Mutations in a minibinder against archaemetzincin

Target, an archaeal archaemetzincin: MTAQDTLRIFYEDEEVYEPIRRSLVSVYKLDTIKSGIMRPIKSAYNVKRGQYDATHLLSYLIRNKGGDVALWVVDEDIYYEGMNFVFGLASFGEGAILSRFRLNSIELIEKEAVHEIGHVLGLNHCPNRCVMHFSNSLLEAMEKPSELCESCKRRIKNLRDNVPML

Starting binder, 71 residues: MINPILFVEDEEENVRVEVYFEDGQFKLRAFVDGKIRELLYLEDVEAAYKAFEEVARKYGLNPEDAIYVTP

Predicted starting complex, target first:
């Protein structure tokens, strides 16, 4: 994580900021910047679906976040083309969009934020009991752990130390 | 019908590689000019991302540019 030691956090409802910040600092040891309110742009809204286009929102974030990696927590429902909805969309080295619209507790919002930022920092899905475990439903997301497994903890440490790839 | 969990693409070259989950199985597709050129069935998520890196590079894409989709 040489160039990714600082995380900007954008939100619509300030109530999510401190819980998410605490979880991300606890898991990833990031420096965080409370970056303020950022609301979805109207051009990303699909009227027939009643949802925002996640790809459009992610592109908007990337253009407006500056040089640090970023998390944007939106209150509105989001979709990826061909899917009924998504919880989030993440780009390695840039940032992630997370929708709280369908997440029914602050604890679950925190868990999914940890998951999305794992991808931003370079983690793939993990086959172990791990917050990076692949889930394909709200129930599966609720059932996975809130923490990285030991393998993913080592992976993050290696990425942070900028260890040369073999 | 298309539910990717990660993908990388070059819109100018019209090339895309994606991993998706369908019928309890991880699968990979490579598209060139909107047509499937490669379809792989993977045993698990580790095999899926290993194949993703290999196939993405095969088609001139950088797997580090991948977008992850959380369904």
């Amino acid at each position: 994580m040489t160039a990714q030691d600082t995380l900007r956090i954008f939100y619509e409802d300030e109530e999510v900021y401190e819980p998410i910040r605490r979880s991300l600092v606890s898991v990833y040891k990031l420096d965080t910047i409370k970056s303020g309110i950022m609301r979805p742009i109207k051009s990303a809204y699909n009227v027939k679906r009643g949802q925002y286009d996640a790809t459009h929102l992610l592109s908007y974030l990337i253009r407006n976040k500056g040089g640090d990696v970023a998390l944007w927590v939106v209150d509105e429902d989001i979709y990826y083309e061909g899917m009924n909805f998504v919880f989030g969309l993440a780009s390695f080295g840039e940032g992630a969009i997370l929708s709280r619209f369908r997440l029914n507790s602050i604890e679950l919002i925190e868990k999914e934020a940890v998951h999305e930022i794992g991808h931003v920092l370079g983690l793939n899905h993990c086959p172990n009991r791990c917050v990076m475990h692949f889930s394909n439903s709200l129930l599966e997301a609720m059932e996975k752990p809130s923490e990285l497994c030991e393998s993913c903890k080592r992976r993050i440490k290696n990425l942070r130390d900028n260890v040369p790839m073999l | 019908m298309i539910n990717p969990i990660l993908f990388v693409e070059d819109e100018e070259e019209n090339v895309r590689v994606e991993v998706y989950f369908e019928d309890g199985q991880f699968k990979l597709r490579a598209f060139v000019d909107g047509k499937i050129r490669e379809l792989l069935y993977l045993e698990d998520v580790e095999a899926a991302y290993k194949a993703f890196e290999e196939v993405a590079r095969k088609y001139g894409l950088n797997p580090e540019d991948a977008i992850y989709v959380t369904p």

The site combined a target strand running from Phe87 to Ser91, a helix bearing His115, Glu116 and His119, and loops around Tyr80, His125 and Phe134. The binder's C-terminal strand, from Ile67 to Thr70, paired with the target strand through backbone hydrogen bonds. Its first three strands reached target Tyr80, Met83 and Phe134, and its helix lay against target Asn124, His125 and Pro127.

All structures and effects on binding described here were computed, not measured. Each variant was made from the best design so far, called the template, and compared with it.

The first mutation was Tyr68Trp, in the binder's C-terminal strand. The tyrosine had packed against target His119 and hydrogen-bonded to Asn124, while its backbone paired with Ala90. Predicted affinity rose, and the variant became the template. Tryptophan kept the backbone pairing and lay against target His119, Asn124 and His125. Its broader ring probably covered this histidine-rich surface well enough to outweigh the lost side-chain hydrogen bond.

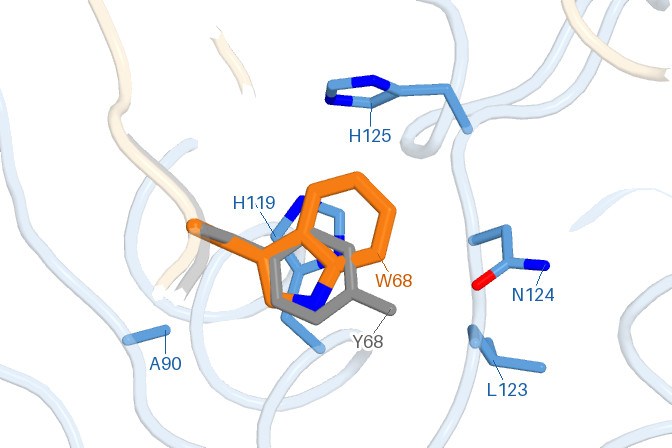
Tyr68Trp beside target Ala90, His119, Leu123, Asn124 and His125, with the old side chain gray, the new one orange and target residues blue. Throughout, dashed lines are the polar contacts of just the one model drawn; the text follows the consensus of the predictions, so the two can differ.

Asn3His changed a residue in the binder's first strand that rested on target Met83. Predicted binding stayed about the same, and the template was kept. Histidine still touched Met83 and added a hydrogen bond to target Asn136, which may have done little more than replace bonds to water.

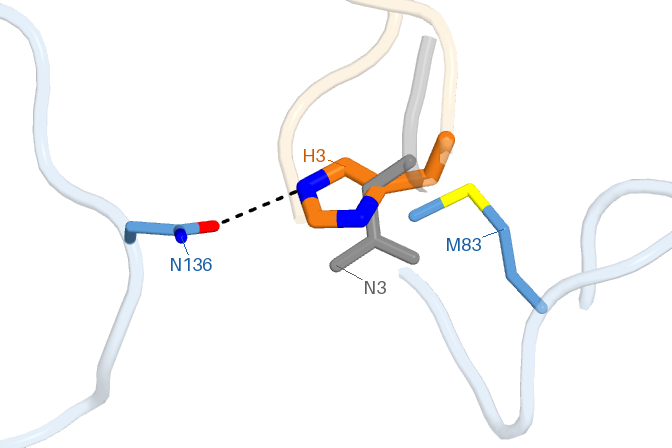
Asn3His with target Met83 and Asn136.

Tyr49Arg and Val69Met were made together. Tyr49, on the binder's helix, had touched target Asn124 and hydrogen-bonded to His125, and Val69 had sat among target Tyr80, Met83 and Leu89. The variant was predicted to bind far worse and was dropped. It could not be placed reliably on the target. Methionine may have been too long for the valine's space, or arginine may have suited the loop poorly, but the two effects could not be separated.

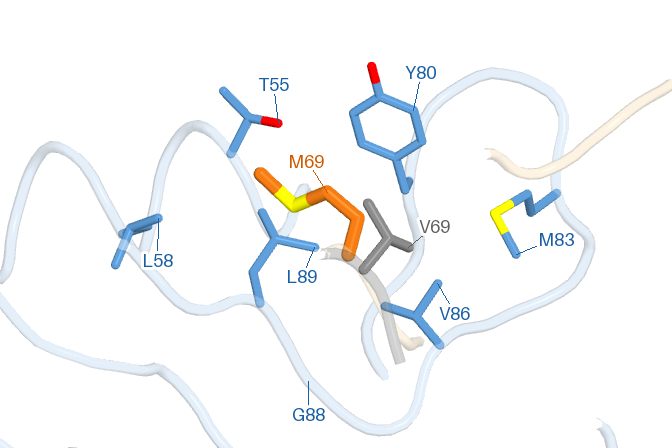
Val69Met overlaid on the template's pose, near target Tyr80, Met83, Val86 and Leu89.

Ile67Gly and Trp68Leu altered neighbors in the pairing strand. Ile67 had contacted target Leu58, Leu89 and Ser91, and Trp68 had covered His119, Asn124 and His125. Predicted affinity fell sharply, so neither was kept. No dependable binding geometry emerged. The pair removed nonpolar surface from both faces of the strand, and glycine probably also made it more flexible.

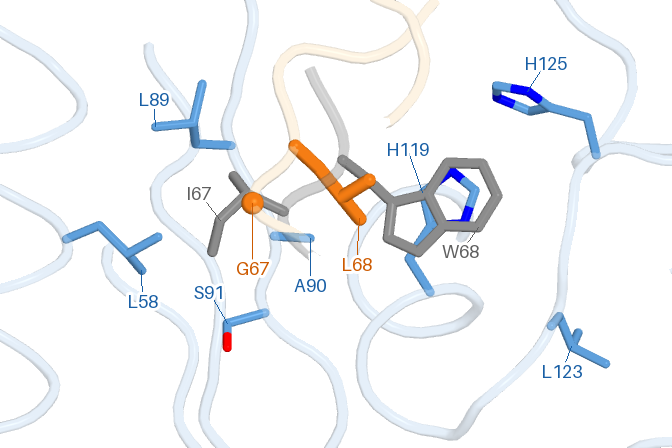
Ile67Gly and Trp68Leu overlaid on the template's pose, near target Leu58, Leu89, His119 and His125.

Asn3His returned, this time with Pro71Leu at the binder's C-terminus. Asn3 had touched target Met83, and Pro71 had touched Phe134 and Asn136. The pair was predicted to improve binding, and both mutations entered the template. Leu71 packed against target Met83, Phe85 and Asn136, and its backbone hydrogen-bonded to Ser135. His3 contacted target Met83, Phe134 and Asn136, while binder Phe21 also reached Asn136. Since Asn3His alone had made little difference, the gain probably came from leucine reaching the nonpolar side chains, or from the two residues fitting together.

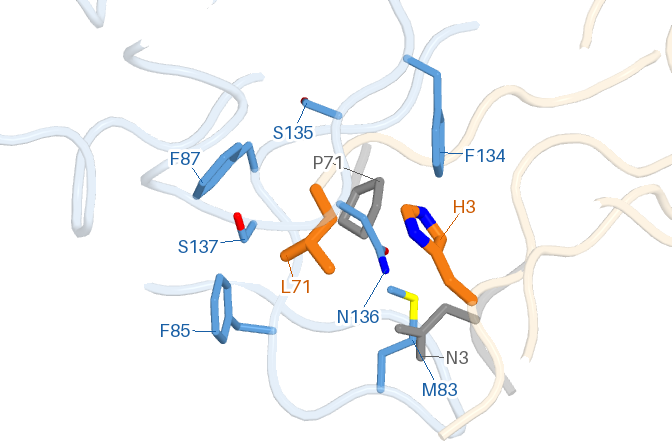
Pro71Leu and Asn3His among target Met83, Phe85, Phe134, Ser135 and Asn136.

Arg16Lys was combined with Thr70Val. Arg16, in the binder's second strand, had hydrogen-bonded to target Tyr80. Thr70 had paired with the backbone of target Phe87 and Gly88 and hydrogen-bonded to Glu116. By the model, this variant was less likely to bind, and it was set aside. Lysine kept the bond to Tyr80 and valine kept the strand pairing, but the bond to Glu116 was gone, and binder Ile67 lost touch with target Ser91. Putting a methyl group in place of a hydroxyl beside the glutamate was a plausible cost, though the lysine could have contributed.

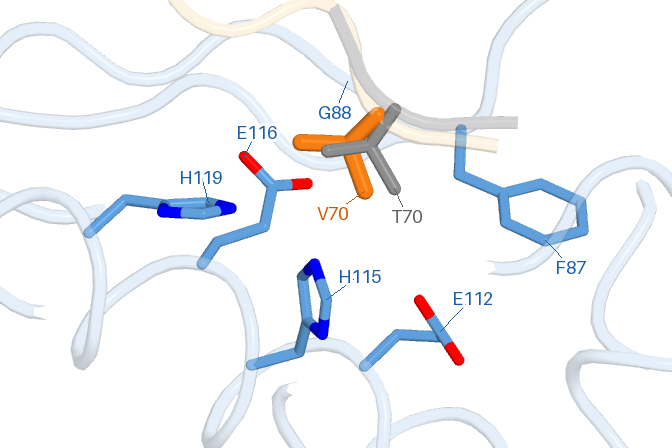
Thr70Val with target Phe87, Gly88, His115 and Glu116.

Trp68Gly and Thr70Ser shortened two side chains on one face of the strand. The tryptophan had lain on target Ala90, His119, Asn124 and His125, and the threonine on Phe87, Gly88 and Glu116. Predicted binding was much weaker, and the template stood. The backbone pairing survived, as did the hydrogen bond from position 70 to Glu116. However, all of the ring's packing vanished, serine no longer packed on Phe87, and binder Ile67 left target Leu58. New contacts with target Phe92 did not compensate, suggesting that the paired strand needed side-chain packing to support it.

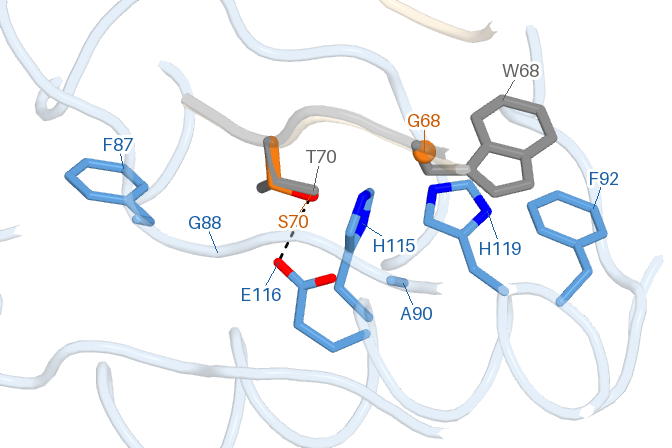
Trp68Gly and Thr70Ser with target Phe87, Gly88, Ala90, Glu116 and His119.

Thr70Ile and Leu71Phe enlarged the binder's two terminal residues. Thr70 had supplied the hydroxyl for target Glu116, and Leu71 had contacted Met83, Phe85, Ser135 and Asn136. The mutations were predicted to impair binding and were not retained. Isoleucine reached target Leu89 and His115 but, like valine, could not hydrogen-bond to Glu116. Phenylalanine touched target Val86 while losing Phe85 and Ser135, and binder His3 came away from Phe134 and Asn136. Either the missing hydroxyl or the disturbed terminal packing could have been responsible.

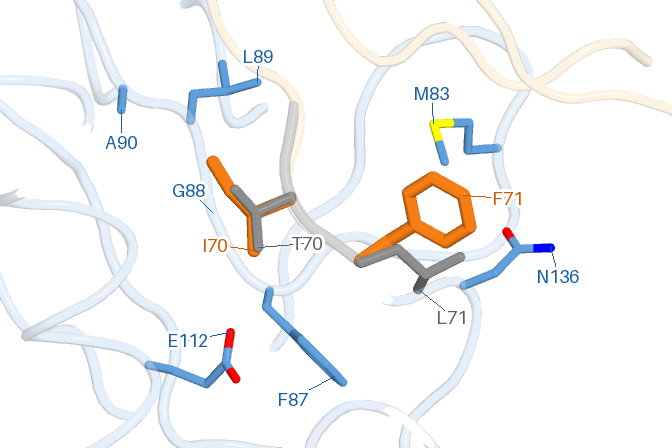
Thr70Ile and Leu71Phe near target Met83, Phe87, Gly88, Leu89 and Asn136.

Pro4Leu and Tyr49Gln changed separate parts of the interface. Pro4, in the first strand, had touched target Tyr80 and Met83, while Tyr49 had packed against Asn124 and His125 and hydrogen-bonded to the latter. Predicted affinity increased, and this variant became the template. Leu4 touched only Tyr80. Gln49 kept both loop contacts and hydrogen-bonded to the backbone of His125. A few packing contacts elsewhere were lost, so the gain did not obviously follow from the contacts. Glutamine may have fitted the loop better, or leucine may have made a more regular strand than proline.

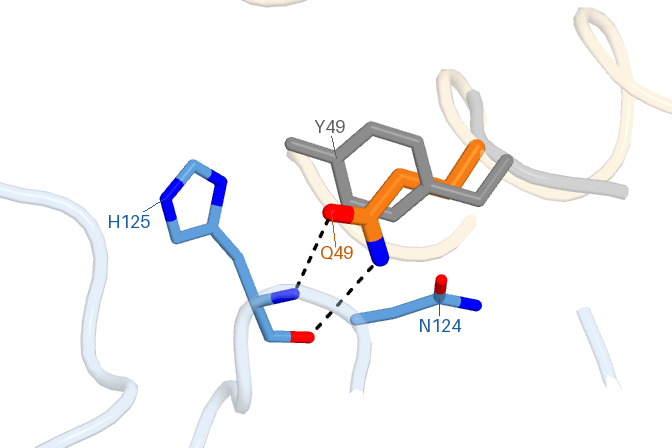
Tyr49Gln with target Asn124 and His125.

Arg16Leu was paired with Leu71Met. The arginine had hydrogen-bonded to target Tyr80, and Leu71 in this template rested on Met83 and Phe85. The variant was much less likely to bind, by the model, and was discarded. Leu16 only grazed target Thr55, Met71 moved to target Tyr80 and Leu89, and binder His3 lost Met83. Removing the polar link to Tyr80 may have let the binder shift, although neither mutation was tested alone.

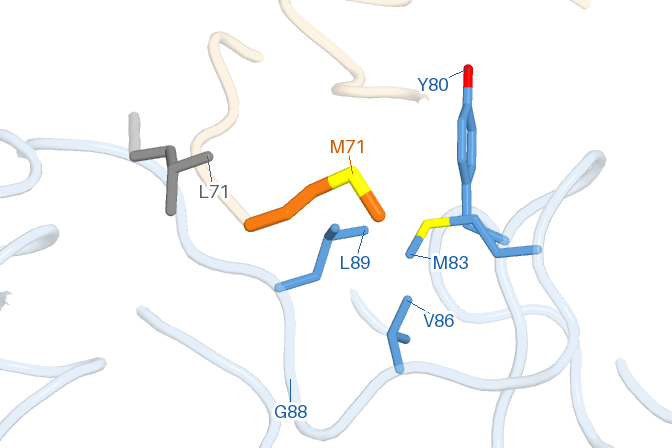
Leu71Met with the old binder overlaid on the new pose, near target Tyr80, Met83, Val86 and Leu89.

Leu4Gly and Phe7Tyr changed two first-strand residues that both packed on target Tyr80. Predicted affinity dropped steeply, and the template was unchanged. The model found no convincing placement for the binder. Glycine could have loosened the strand and removed packing, or the added hydroxyl at position 7 could have been hard to accommodate.

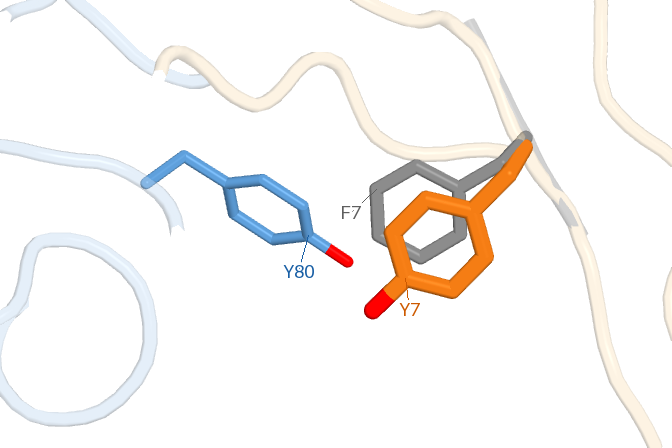
Phe7Tyr overlaid on the template's pose, beside target Tyr80.

Gln49Thr came with Ile67Lys. Gln49 had bonded to the backbone of target His125, and Ile67 had packed against Leu58, Leu89 and Ser91. Binding was predicted to be far worse, and both were rejected. The binder adopted a different pose, in which Thr49 had no lasting target contact and Lys67 touched target Ile62 and formed a salt bridge with Glu94. The charged lysine probably suited the leucine patch poorly, and threonine may have been too short to reach the loop.

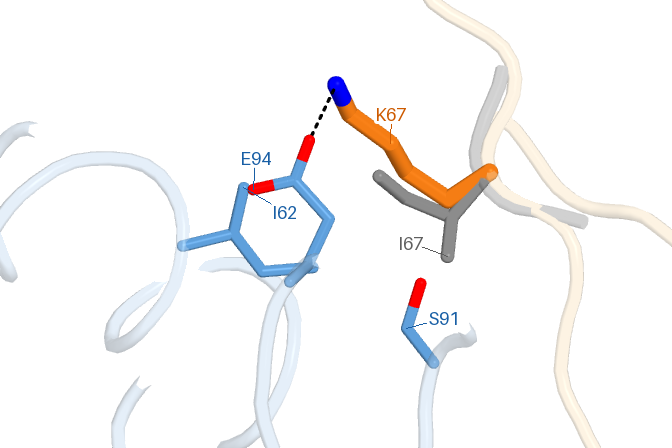
Ile67Lys with the old binder overlaid on the new pose, near target Ile62, Ser91 and Glu94.

Trp68Gly was then made alone, removing the ring that lay on target His119, Asn124 and His125. This greatly impaired predicted binding, and tryptophan stayed. The complex no longer had a well-defined arrangement. With no accompanying mutation, the loss could be assigned to position 68, probably through both missing packing and a more flexible strand.

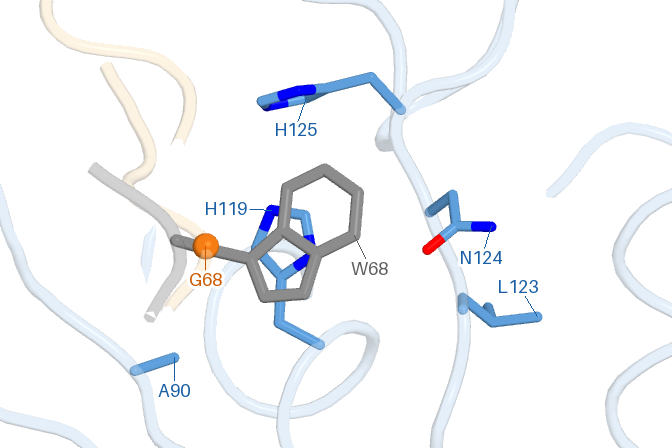
Trp68Gly with target Ala90, His119, Leu123, Asn124 and His125.

Arg57Trp replaced a residue on the binder's helix that had no persistent contact with the target. Predicted affinity was essentially unchanged, and the mutation was not adopted. Tryptophan made no lasting contact either, so its large ring apparently had nothing to cover.

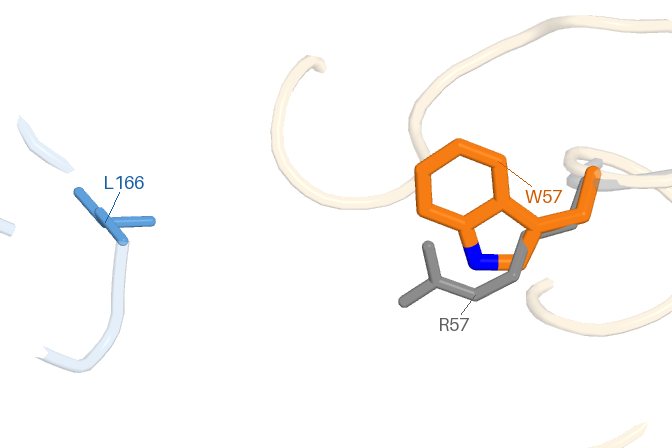
Arg57Trp with target Leu166.

Leu4Trp put a larger side chain where leucine had packed against target Tyr80. The variant was predicted to bind much worse and was abandoned. No reliable pose remained to inspect. Since both proline and leucine had fitted here, the likely explanation was that tryptophan needed more room than the position offered.

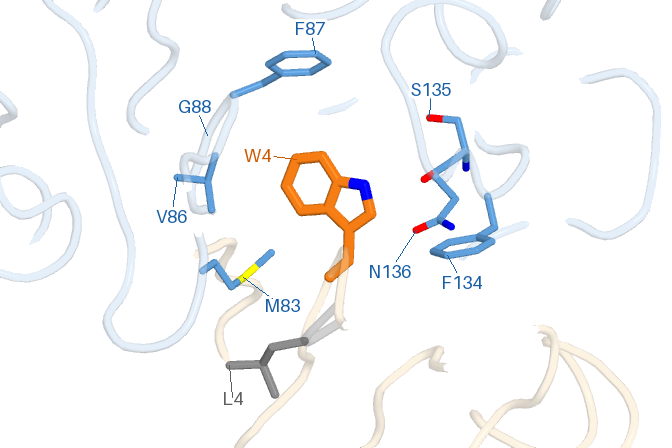
Leu4Trp overlaid on the template's pose, near target Met83, Val86, Phe87, Phe134 and Asn136.

Glu64Lys and Trp68Glu were introduced together. Glu64, in the loop before the pairing strand, had touched target Phe92, and Trp68 had covered His119, Asn124 and His125. Predicted affinity fell a long way, and neither was carried forward. The binder's position became uncertain. Losing the ring was the likelier cause, given the result of Trp68Gly, but the charge reversal at position 64 was not tested separately.

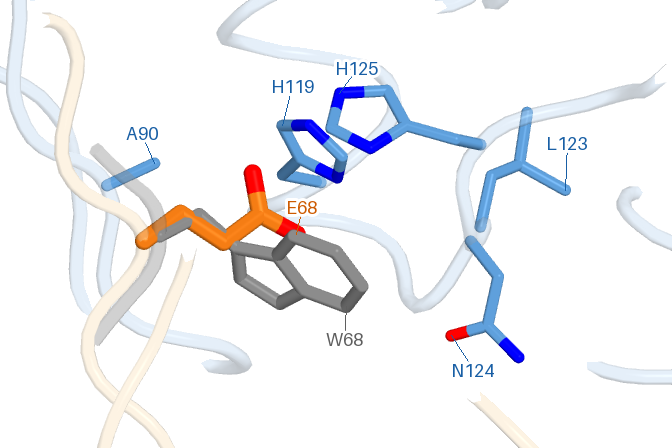
Trp68Glu overlaid on the template's pose, near target Ala90, His119, Asn124 and His125.

Glu64Thr was combined with Leu71Met. Glu64 had rested on target Phe92, and Leu71 on Met83 and Phe85. The variant was predicted to bind about as well as the template, which was retained. Both new residues kept their predecessors' partners. Methionine was therefore tolerable at position 71, pointing toward Arg16Leu as the main problem in that earlier pair.

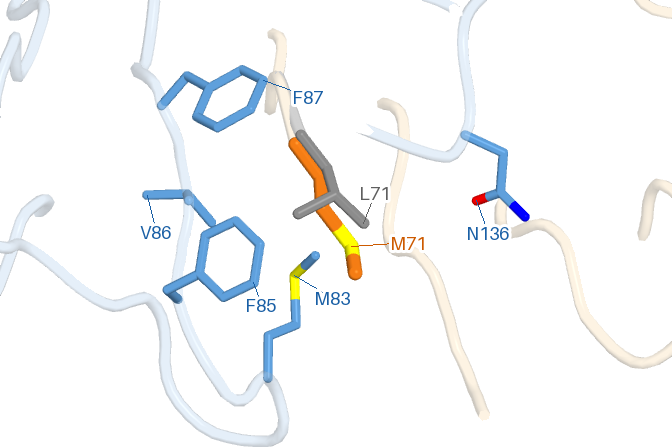
Leu71Met with target Met83, Phe85, Val86, Phe87 and Asn136.

Leu4His and Glu64Tyr replaced residues touching target Tyr80 and Phe92, respectively. Predicted binding held level, and the template again stayed. His4 contacted target Tyr80 and Met83, Tyr64 remained on Phe92, and binder Leu71 regained its backbone bond to target Ser135. These and other added contacts brought no net predicted gain, though they suggested that position 4 could hold a small ring.

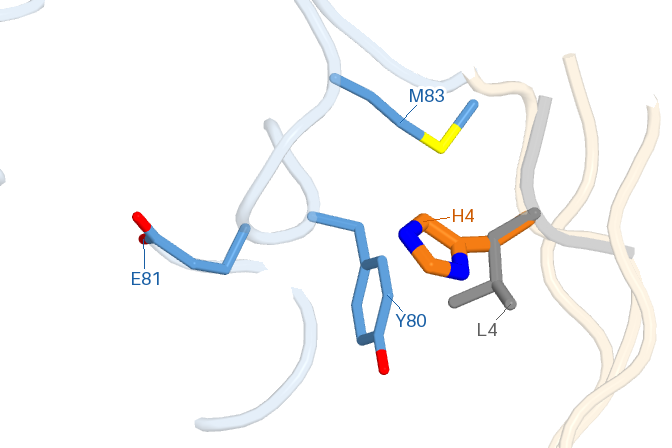
Leu4His with target Tyr80, Glu81 and Met83.

The best design carried Asn3His, Pro4Leu, Tyr49Gln, Tyr68Trp and Pro71Leu. It was predicted to bind far better than the starting binder, with a confidently modelled interface.

Final binder: MIHLILFVEDEEENVRVEVYFEDGQFKLRAFVDGKIRELLYLEDVEAAQKAFEEVARKYGLNPEDAIWVTL

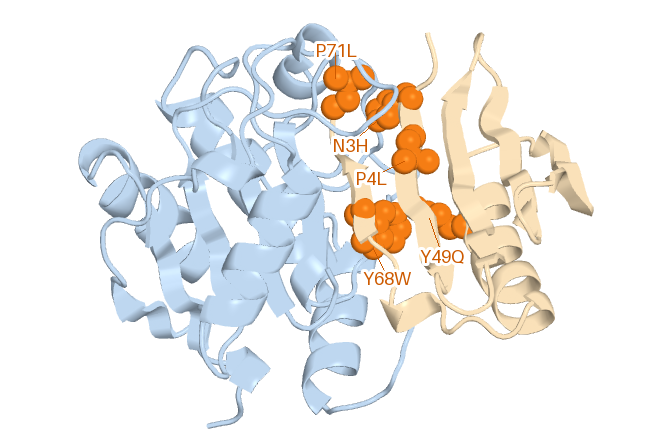
The final complex, with the target pale blue, the binder pale orange and side chains that differ from the start shown as orange spheres.

Overall, the predictions favored a binder strand paired with target Phe87, Gly88 and Ala90 and supported by well-matched side chains. The clearest preference was for a large aromatic at binder position 68, ideally tryptophan, over target His119, Asn124 and His125. Branched nonpolar residues at 67 and 69 suited the surface around target Leu89, and threonine at 70 offered both packing and a hydroxyl for Glu116, although these three positions were only changed in pairs.

Around that strand, the favored designs had leucine or methionine at 71 against target Met83 and Phe85, glutamine at 49 for the His125 backbone, and a hydrogen-bond donor at 16 and a medium-sized residue at 4 for Tyr80. Binder Ile5, Phe21 and Phe26 packed on target Phe134 but were never varied. Position 64 accepted glutamate, threonine or tyrosine, and a larger residue at 57 added nothing. The predictions argued most directly against glycine at 68 and tryptophan at 4. With less certainty, they also argued against glycine or lysine at 67 and against nonpolar replacements for the hydrogen-bonding residues at 16 and 70.